Designing a nanobody against asparagine synthase

The target is a glutamine-hydrolyzing asparagine synthase from unclassified Acaryochloridaceae, possibly just one domain of it. The site combines helices, loops and a little strand, with hydrophobic side chains among polar and charged ones.

Target sequence: MSAIAGIFHRDHCPLQPQQLEEMIQALAHRGPQGCHSWLQGSIGLGHCLLWTTPESIHETLPLQQETLVITADVRLDNRPDLIDQLDLQDPDLSQLTDSQLILAAYQRWGKSCPAYLLGDFAFALWDGKQQQLFCARDHFGVKPFFYHANRGAVCFCHGNQSPVNSARGSQSLKPSESWRLSHLNAL

Starting nanobody: QVQLVESGGGLVQAGDSLRLACAASGITVSDYDIGWFRQAPGKEREYIARIQRILGLPYYADSVKGRYTISRDNAKNTAYLQMNSLKPEDTANYYCAATLSPKGLDRAEVYDYWGQGTQVTVSS

Predicted complex (target, then binder):
Amino acid sequence: MSAIAGIFHRDHCPLQPQQLEEMIQALAHRGPQGCHSWLQGSIGLGHCLLWTTPESIHETLPLQQETLVITADVRLDNRPDLIDQLDLQDPDLSQLTDSQLILAAYQRWGKSCPAYLLGDFAFALWDGKQQQLFCARDHFGVKPFFYHANRGAVCFCHGNQSPVNSARGSQSLKPSESWRLSHLNAL
Amino acid sequence: QVQLVESGGGLVQAGDSLRLACAASGITVSDYDIGWFRQAPGKEREYIARIQRILGLPYYADSVKGRYTISRDNAKNTAYLQMNSLKPEDTANYYCAATLSPKGLDRAEVYDYWGQGTQVTVSS
Repeated sequence: MSAIAGIFHRDHCPLQPQQLEEMIQALAHRGPQGCHSWLQGSIGLGHCLLWTTPESIHETLPLQQETLVITADVRLDNRPDLIDQLDLQDPDLSQLTDSQLILAAYQRWGKSCPAYLLGDFAFALWDGKQQQLFCARDHFGVKPFFYHANRGAVCFCHGNQSPVNSARGSQSLKPSESWRLSHLNAL
Repeated sequence: QVQLVESGGGLVQAGDSLRLACAASGITVSDYDIGWFRQAPGKEREYIARIQRILGLPYYADSVKGRYTISRDNAKNTAYLQMNSLKPEDTANYYCAATLSPKGLDRAEVYDYWGQGTQVTVSS
């Protein structure tokens, strides 16, 4: 189980590392198993591990694969079917994480990839080629996903508790009672 | 117009190593699945290895597993085949190929673009 957060400056102004660090620190107080971040220019993503699982020892998030970067809280229920649809084979498959499978689904099906995923998930994916932040969650929306967007910036947070960030001095996050897929393009 | 150009072949002795390169133009190598095939004299074309566009995952035929390593350098738009511990039975013309096919990547029939090949000869 994980908490995720991120900031994207749509006007391409460089992100100050302290903005992301403050957001991540608010998440870390709930489960200090480890937090990591990735930051490049105007985009920053963060991940905090809230509970260790056998799967969590095999990856560190955010995960970068070439020009794609993902942070996620995910447990897929259709790994064998998904692996078959992606034509993934061979001994290294036992080490593929659910986050890597989401990356693979995105590479195959693009923004339609959530339709191929079964399970509990919330993720944010930076596509460096398209300069886009793609966020998605499962249909049942069991865990809260909060976001705030204006002309200059997008912020998001996903965790196991109520909207900590909007109450603690961040202007960038708003709670939502209904979950929606959001697609955010660079300006 | 798409071109794949193999290089790095030659005459070597058993136990030696070679590195083959497949330079691509007209396509971006990371957008395609890239395969290596070989054809020995009097034999059918044999699948050896591929690097898939999805996750950049490498796959190998059993005949070369553990001895060969496939990779790509996206900045140079080039795929590589590192061949170690070469044996006389590795003597063949080596081809790289590219495809967008979703399945069958160990079969030559699904590959759309082919290089002209580079000869590797391993003497005992």

Every structure and binding outcome here is a prediction, with no experimental measurement behind it. Numbering is sequential along each chain, not by an antibody scheme. Residues belong to the nanobody unless marked as the target's. Each round is compared with the baseline, the best design so far.

1. True or false: the R53L, L57F variant is predicted to bind less tightly than the starting design. True, so the baseline stands. In the CDR2 loop, leucine keeps position 53's backbone hydrogen bond to target Q107 and removes a positive charge near target R108. F57 rests on target L96 as leucine did, and L55 gains contact with target L88. These contacts do not explain the decline.

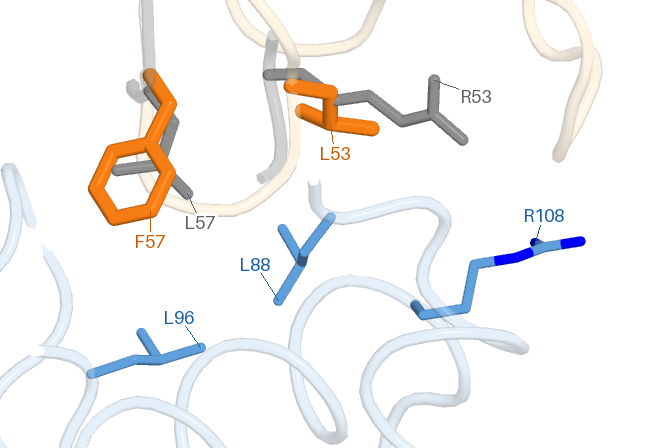
R53L and L57F near target L88, L96 and R108, with old side chains gray, new ones orange and target residues blue. The close-ups each come from a single predicted structure, whose polar contacts are dashed; a bond that most other predictions lack is treated as absent in the text.

2. Is predicted binding preserved with P102F and D112S? Preserved and improved, making this the baseline. In CDR3, proline only grazes the target, whereas phenylalanine lies against target R108. Q52 and K103 gain hydrogen bonds to the backbones of target L86 and D84, respectively. Position 112 makes no lasting contact either way, so the ring seems the likelier contributor, though neither substitution is tested alone.

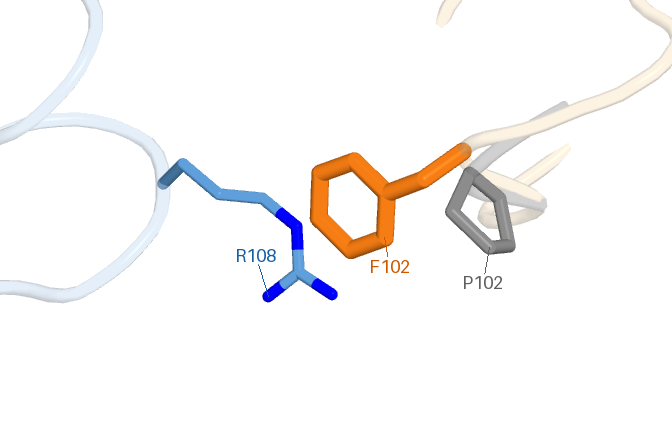
P102F beside target R108.

3. What happens to binding when the nanobody carries Y59S and K103Y? It is predicted to deteriorate sharply. In CDR2, the small serine loses tyrosine's packing against target D90. Y103 gives up lysine's bond to target D84 and merely brushes target E66, with the nanobody now docked differently.

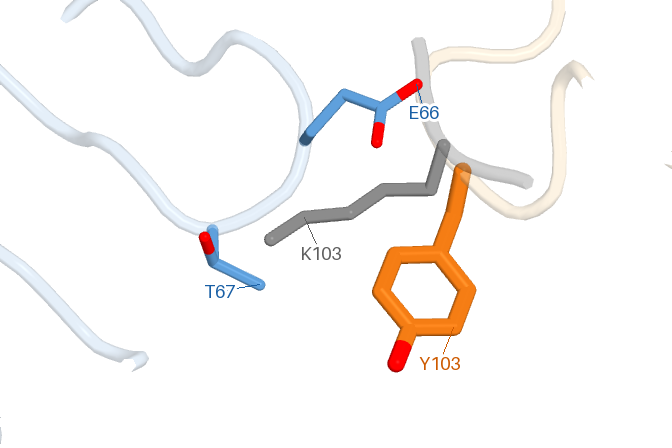
K103Y near target E66 and T67, with the old binder laid onto the new pose.

4. Do I54N and K103L give tighter, looser or the same binding? Much looser, by prediction. No reliable binding arrangement emerges, so only the old contacts offer clues. I54 in CDR2 sits against target A104 and R108, where polar asparagine may fit poorly, and leucine cannot reproduce K103's side-chain hydrogen bond.

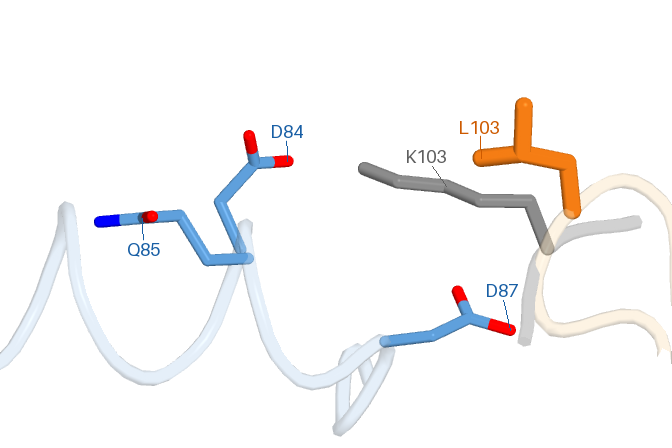
K103L laid onto the earlier pose, near target D84, Q85 and D87.

5. True or false: I54L with L55H weakens predicted binding. True, and greatly, leaving the nanobody's placement uncertain. In the baseline, L55 nestles against target Q100 and A104 while its backbone bonds to target Q65 and Q107. A more polar histidine, next to altered branching at 54, may spoil this close fit.

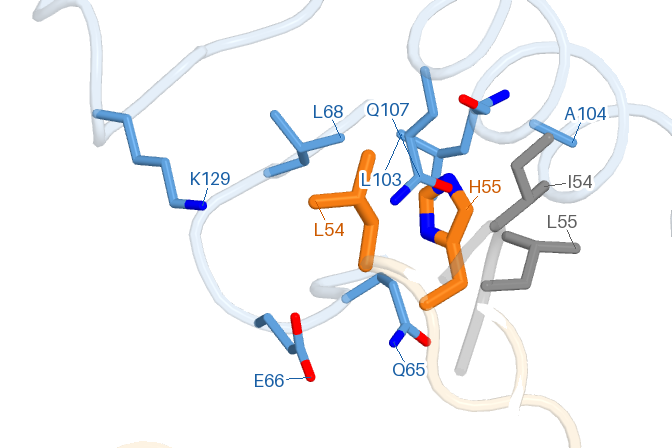
I54L and L55H laid onto the earlier pose, near target Q65, L103, A104 and Q107.

6. Is binding preserved in the T28D, F102I variant? No, it is predicted to fall. D28 in CDR1 forms a salt bridge with target K129, where threonine had no stable contact. However, I102 scarcely reaches target R108, and the Q52 and K103 hydrogen bonds disappear. The losses apparently outweigh the new charge pair.

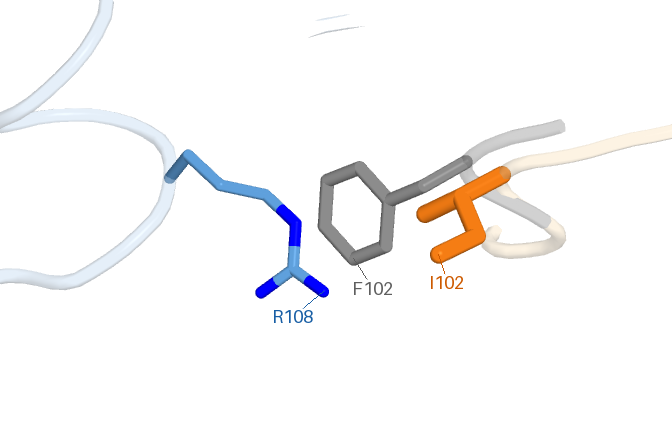
F102I beside target R108.

7. What happens to binding with Q52R and L100T? It is expected to stay level, so the baseline is unchanged. In CDR2, arginine keeps glutamine's bond to the backbone of target L86 and also reaches that of target D87. L55 gains contact with target L103, but I54 leaves target R108, perhaps an even trade. Position 100 in CDR3 remains unengaged.

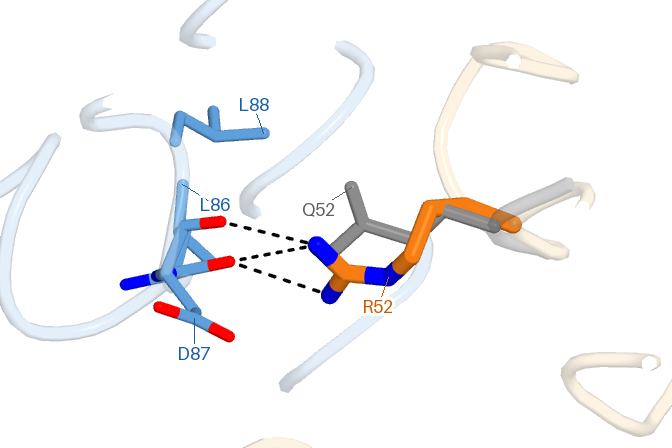
Q52R near target L86, D87 and L88.

8. What is the verdict on Q52N and L105Y: tighter, looser or the same? Far looser in the prediction, with no dependable complex. Asparagine may be too short for glutamine's bond to target L86. Alternatively, tyrosine may be too bulky in CDR3, where L105 only skims target D87.

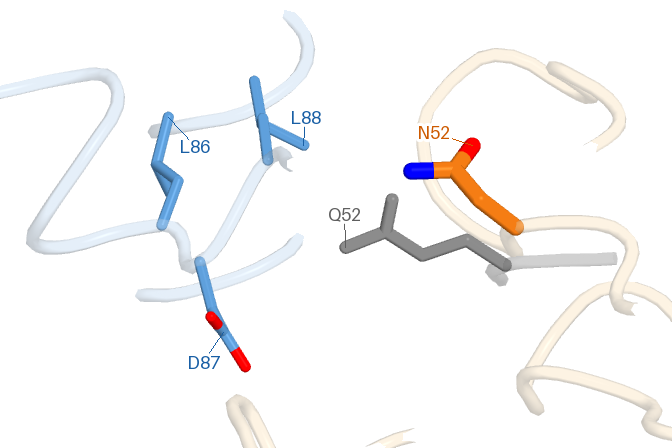
Q52N near target L86, D87 and L88.

9. True or false: the P58D, F102Y variant binds less tightly than the baseline. False; computed binding is roughly equal. Tyrosine preserves the aromatic contact with target R108, while position 58 in CDR2 loses only a glancing touch on target D90. Elsewhere, Y59 shifts to target Q89 and L55 gains target L103, but Q52 loses its hydrogen bond and I54 leaves target R108.

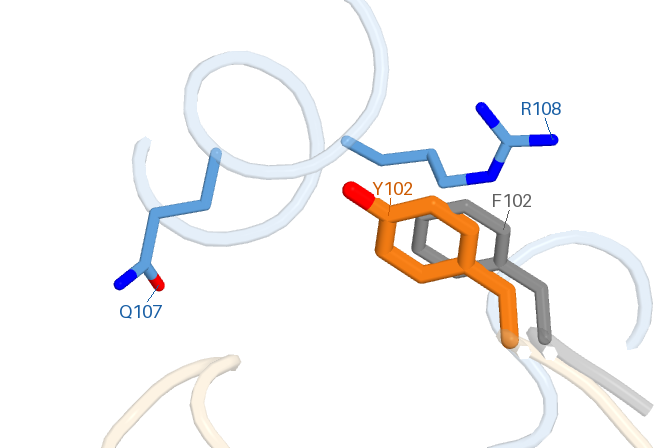
F102Y beside target Q107 and R108.

10. Is predicted binding preserved with R50K and Y59N? Yes, essentially. R50 in CDR2 hardly meets the target, but K50 hydrogen-bonds to target Q89, and N59 packs there instead of on target D90. Q52 also switches to target Q89, while K103 loses its bond. These new contacts may compensate for removing tyrosine.

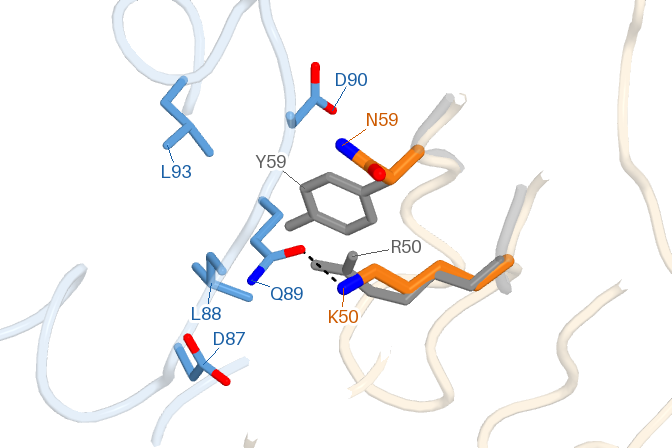
R50K and Y59N near target D87, Q89 and D90.

11. What happens when the nanobody carries R53Y and F102P? Modelled binding stays about level. Y53 keeps the backbone bond to target Q107 and adds packing against it. Restoring proline sacrifices the ring's contact with target R108, while Q52 loses its bond and K103 settles against target D87. A gain at 53 may offset a loss at 102.

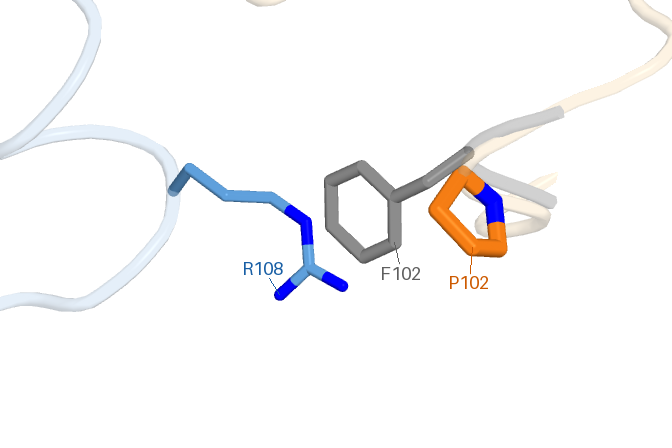
F102P beside target R108.

12. Tighter, looser or the same with L55I and L57P? Predicted binding is much looser, with no trustworthy placement. The original leucines cover target L96, Q100 and A104. Isoleucine branches closer to the backbone and proline restricts it, so either could distort this stretch of CDR2.

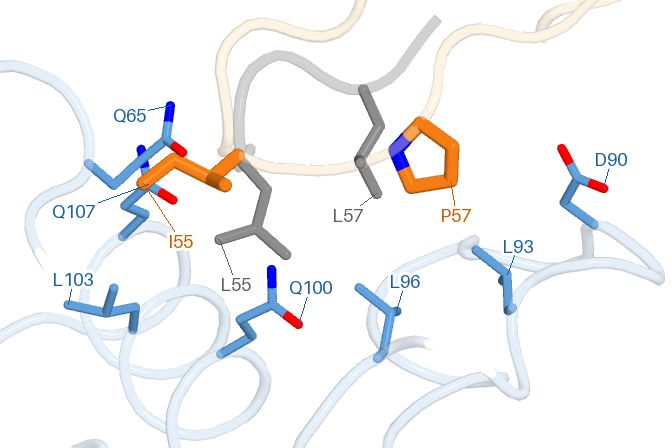
L55I and L57P laid onto the earlier pose, near target L93, L96, Q100 and Q107.

13. True or false: L57I with F102N lowers predicted affinity. True, by a wide margin. N102 hydrogen-bonds to target R108 and packs against it, and S30 and R50 gain contacts. Yet I57 largely withdraws from target L96, Q52 and R53 lose their hydrogen bonds, and I54 leaves target R108. The additions seem unable to make up for a poorly seated CDR2.

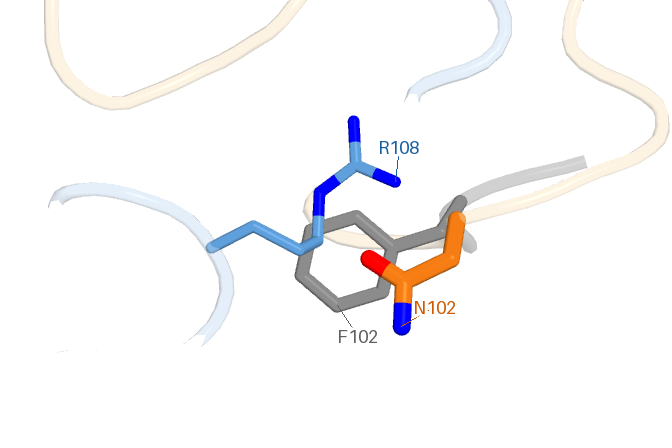
F102N beside target R108.

14. Is binding preserved with R53Y and G56S? Preserved and improved, by prediction, and this becomes the baseline. Y53 again lies against target Q107. Glycine only grazed target Q65, whereas serine hydrogen-bonds to target Q65 and E66. The Q52 and K103 bonds are lost, suggesting they are dispensable. Both substitutions plausibly help, but their shares are unresolved.

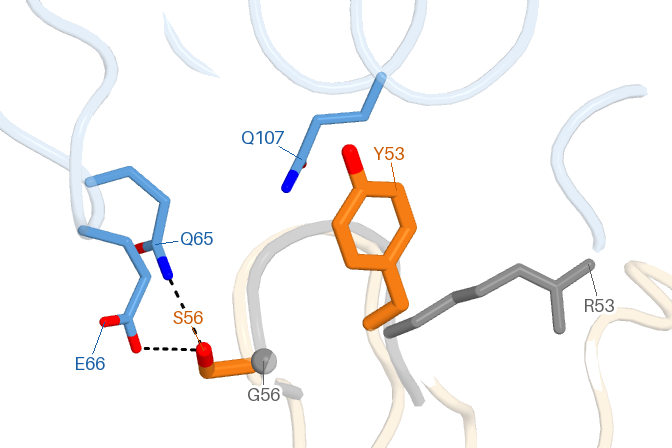
R53Y and G56S near target Q65, E66 and Q107.

15. What happens to binding with P58K and K103R? It is predicted to deteriorate severely, and no convincing complex forms. In the baseline, P58 has no lasting target contact and K103 just brushes target D87, so lost contacts explain little. A change in loop shape or charge may be responsible.

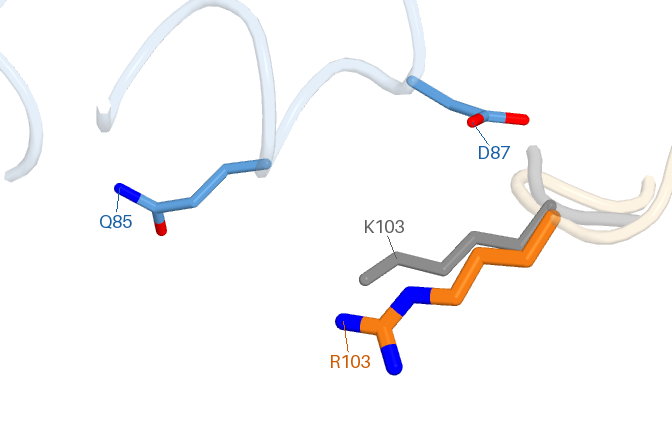
K103R laid onto the earlier pose, near target Q85 and D87.

16. What is the verdict on D31E and L55P: tighter, looser or the same? Far looser, as computed, with the docking unresolved. Glutamate keeps the charge of D31 in CDR1, but its length could disturb the salt bridge to target K129. Proline removes both the backbone NH at 55 and the leucine that meets target L96, Q100 and A104, making it the stronger suspect.

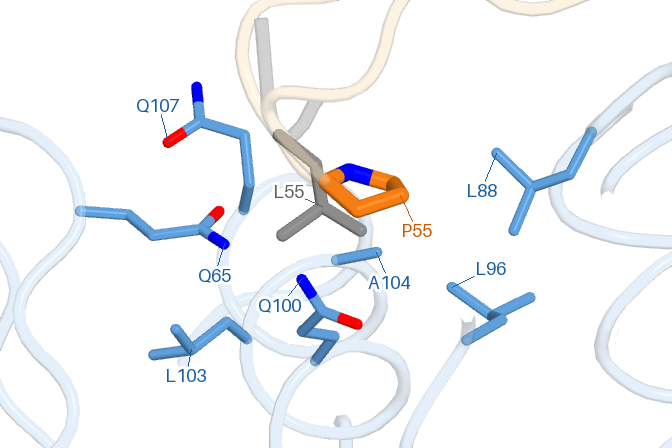
L55P near target L96, Q100, A104 and Q107.

17. True or false: the Q52R, K103R variant binds less tightly than the baseline. False; predicted binding is about equal, and the baseline stays. Both positions had only marginal contacts. Now R52 bonds to the backbones of target L86 and D87, and R103 bonds to that of target D84 and forms a salt bridge with target D87. F102 gains target L86, while Y59 loses target D90. Tolerance of R103 here points toward P58K as the problem in round 15.

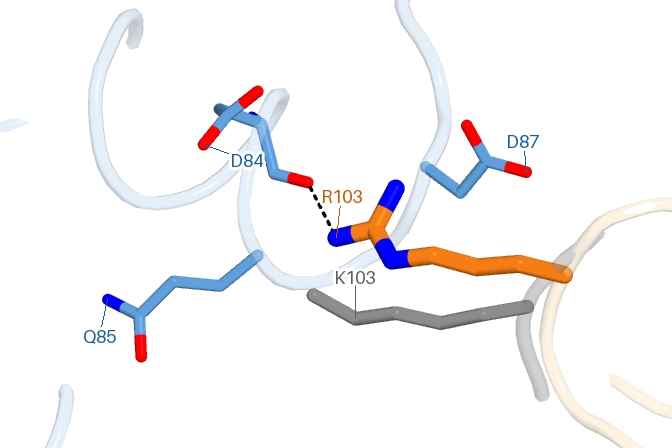
K103R near target D84, Q85 and D87.

The best design comes from round 14. It carries R53Y, G56S, P102F and D112S, has a confidently modelled interface, and is predicted to bind far better than the start.

Final nanobody: QVQLVESGGGLVQAGDSLRLACAASGITVSDYDIGWFRQAPGKEREYIARIQYILSLPYYADSVKGRYTISRDNAKNTAYLQMNSLKPEDTANYYCAATLSFKGLDRAEVYSYWGQGTQVTVSS

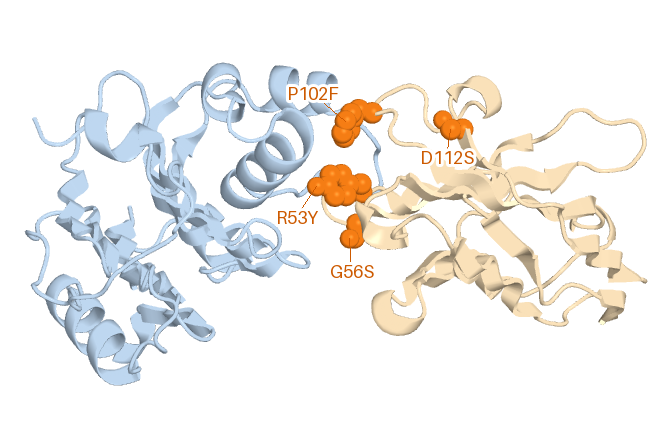
The whole final complex, with the target pale blue, the nanobody pale orange and side chains that differ from the start as orange spheres.

The predictions favor an interface built on a hydrophobic CDR2: I54 against target A104, L55 against target L96, Q100 and A104, and L57 and Y59 against target L93. Around this core, they favor tyrosine at 53 for target Q107, a small hydrogen-bonding serine at 56 for target Q65 and E66, and an aromatic ring at 102 for target R108. Complementary polar groups complete the site. D31 pairs with target K129, while in the framework K65 pairs with target D92, and R72 and N74 engage target E66.

The predictions discourage disturbing I54, L55 or L57. Every variant that alters them fares worse, even with conservative replacements, although each carries a second substitution. Extra hydrogen bonds or salt bridges from positions 28, 50, 52 and 103 do not reliably improve predicted binding, so keeping the CDR2 core seated comes first.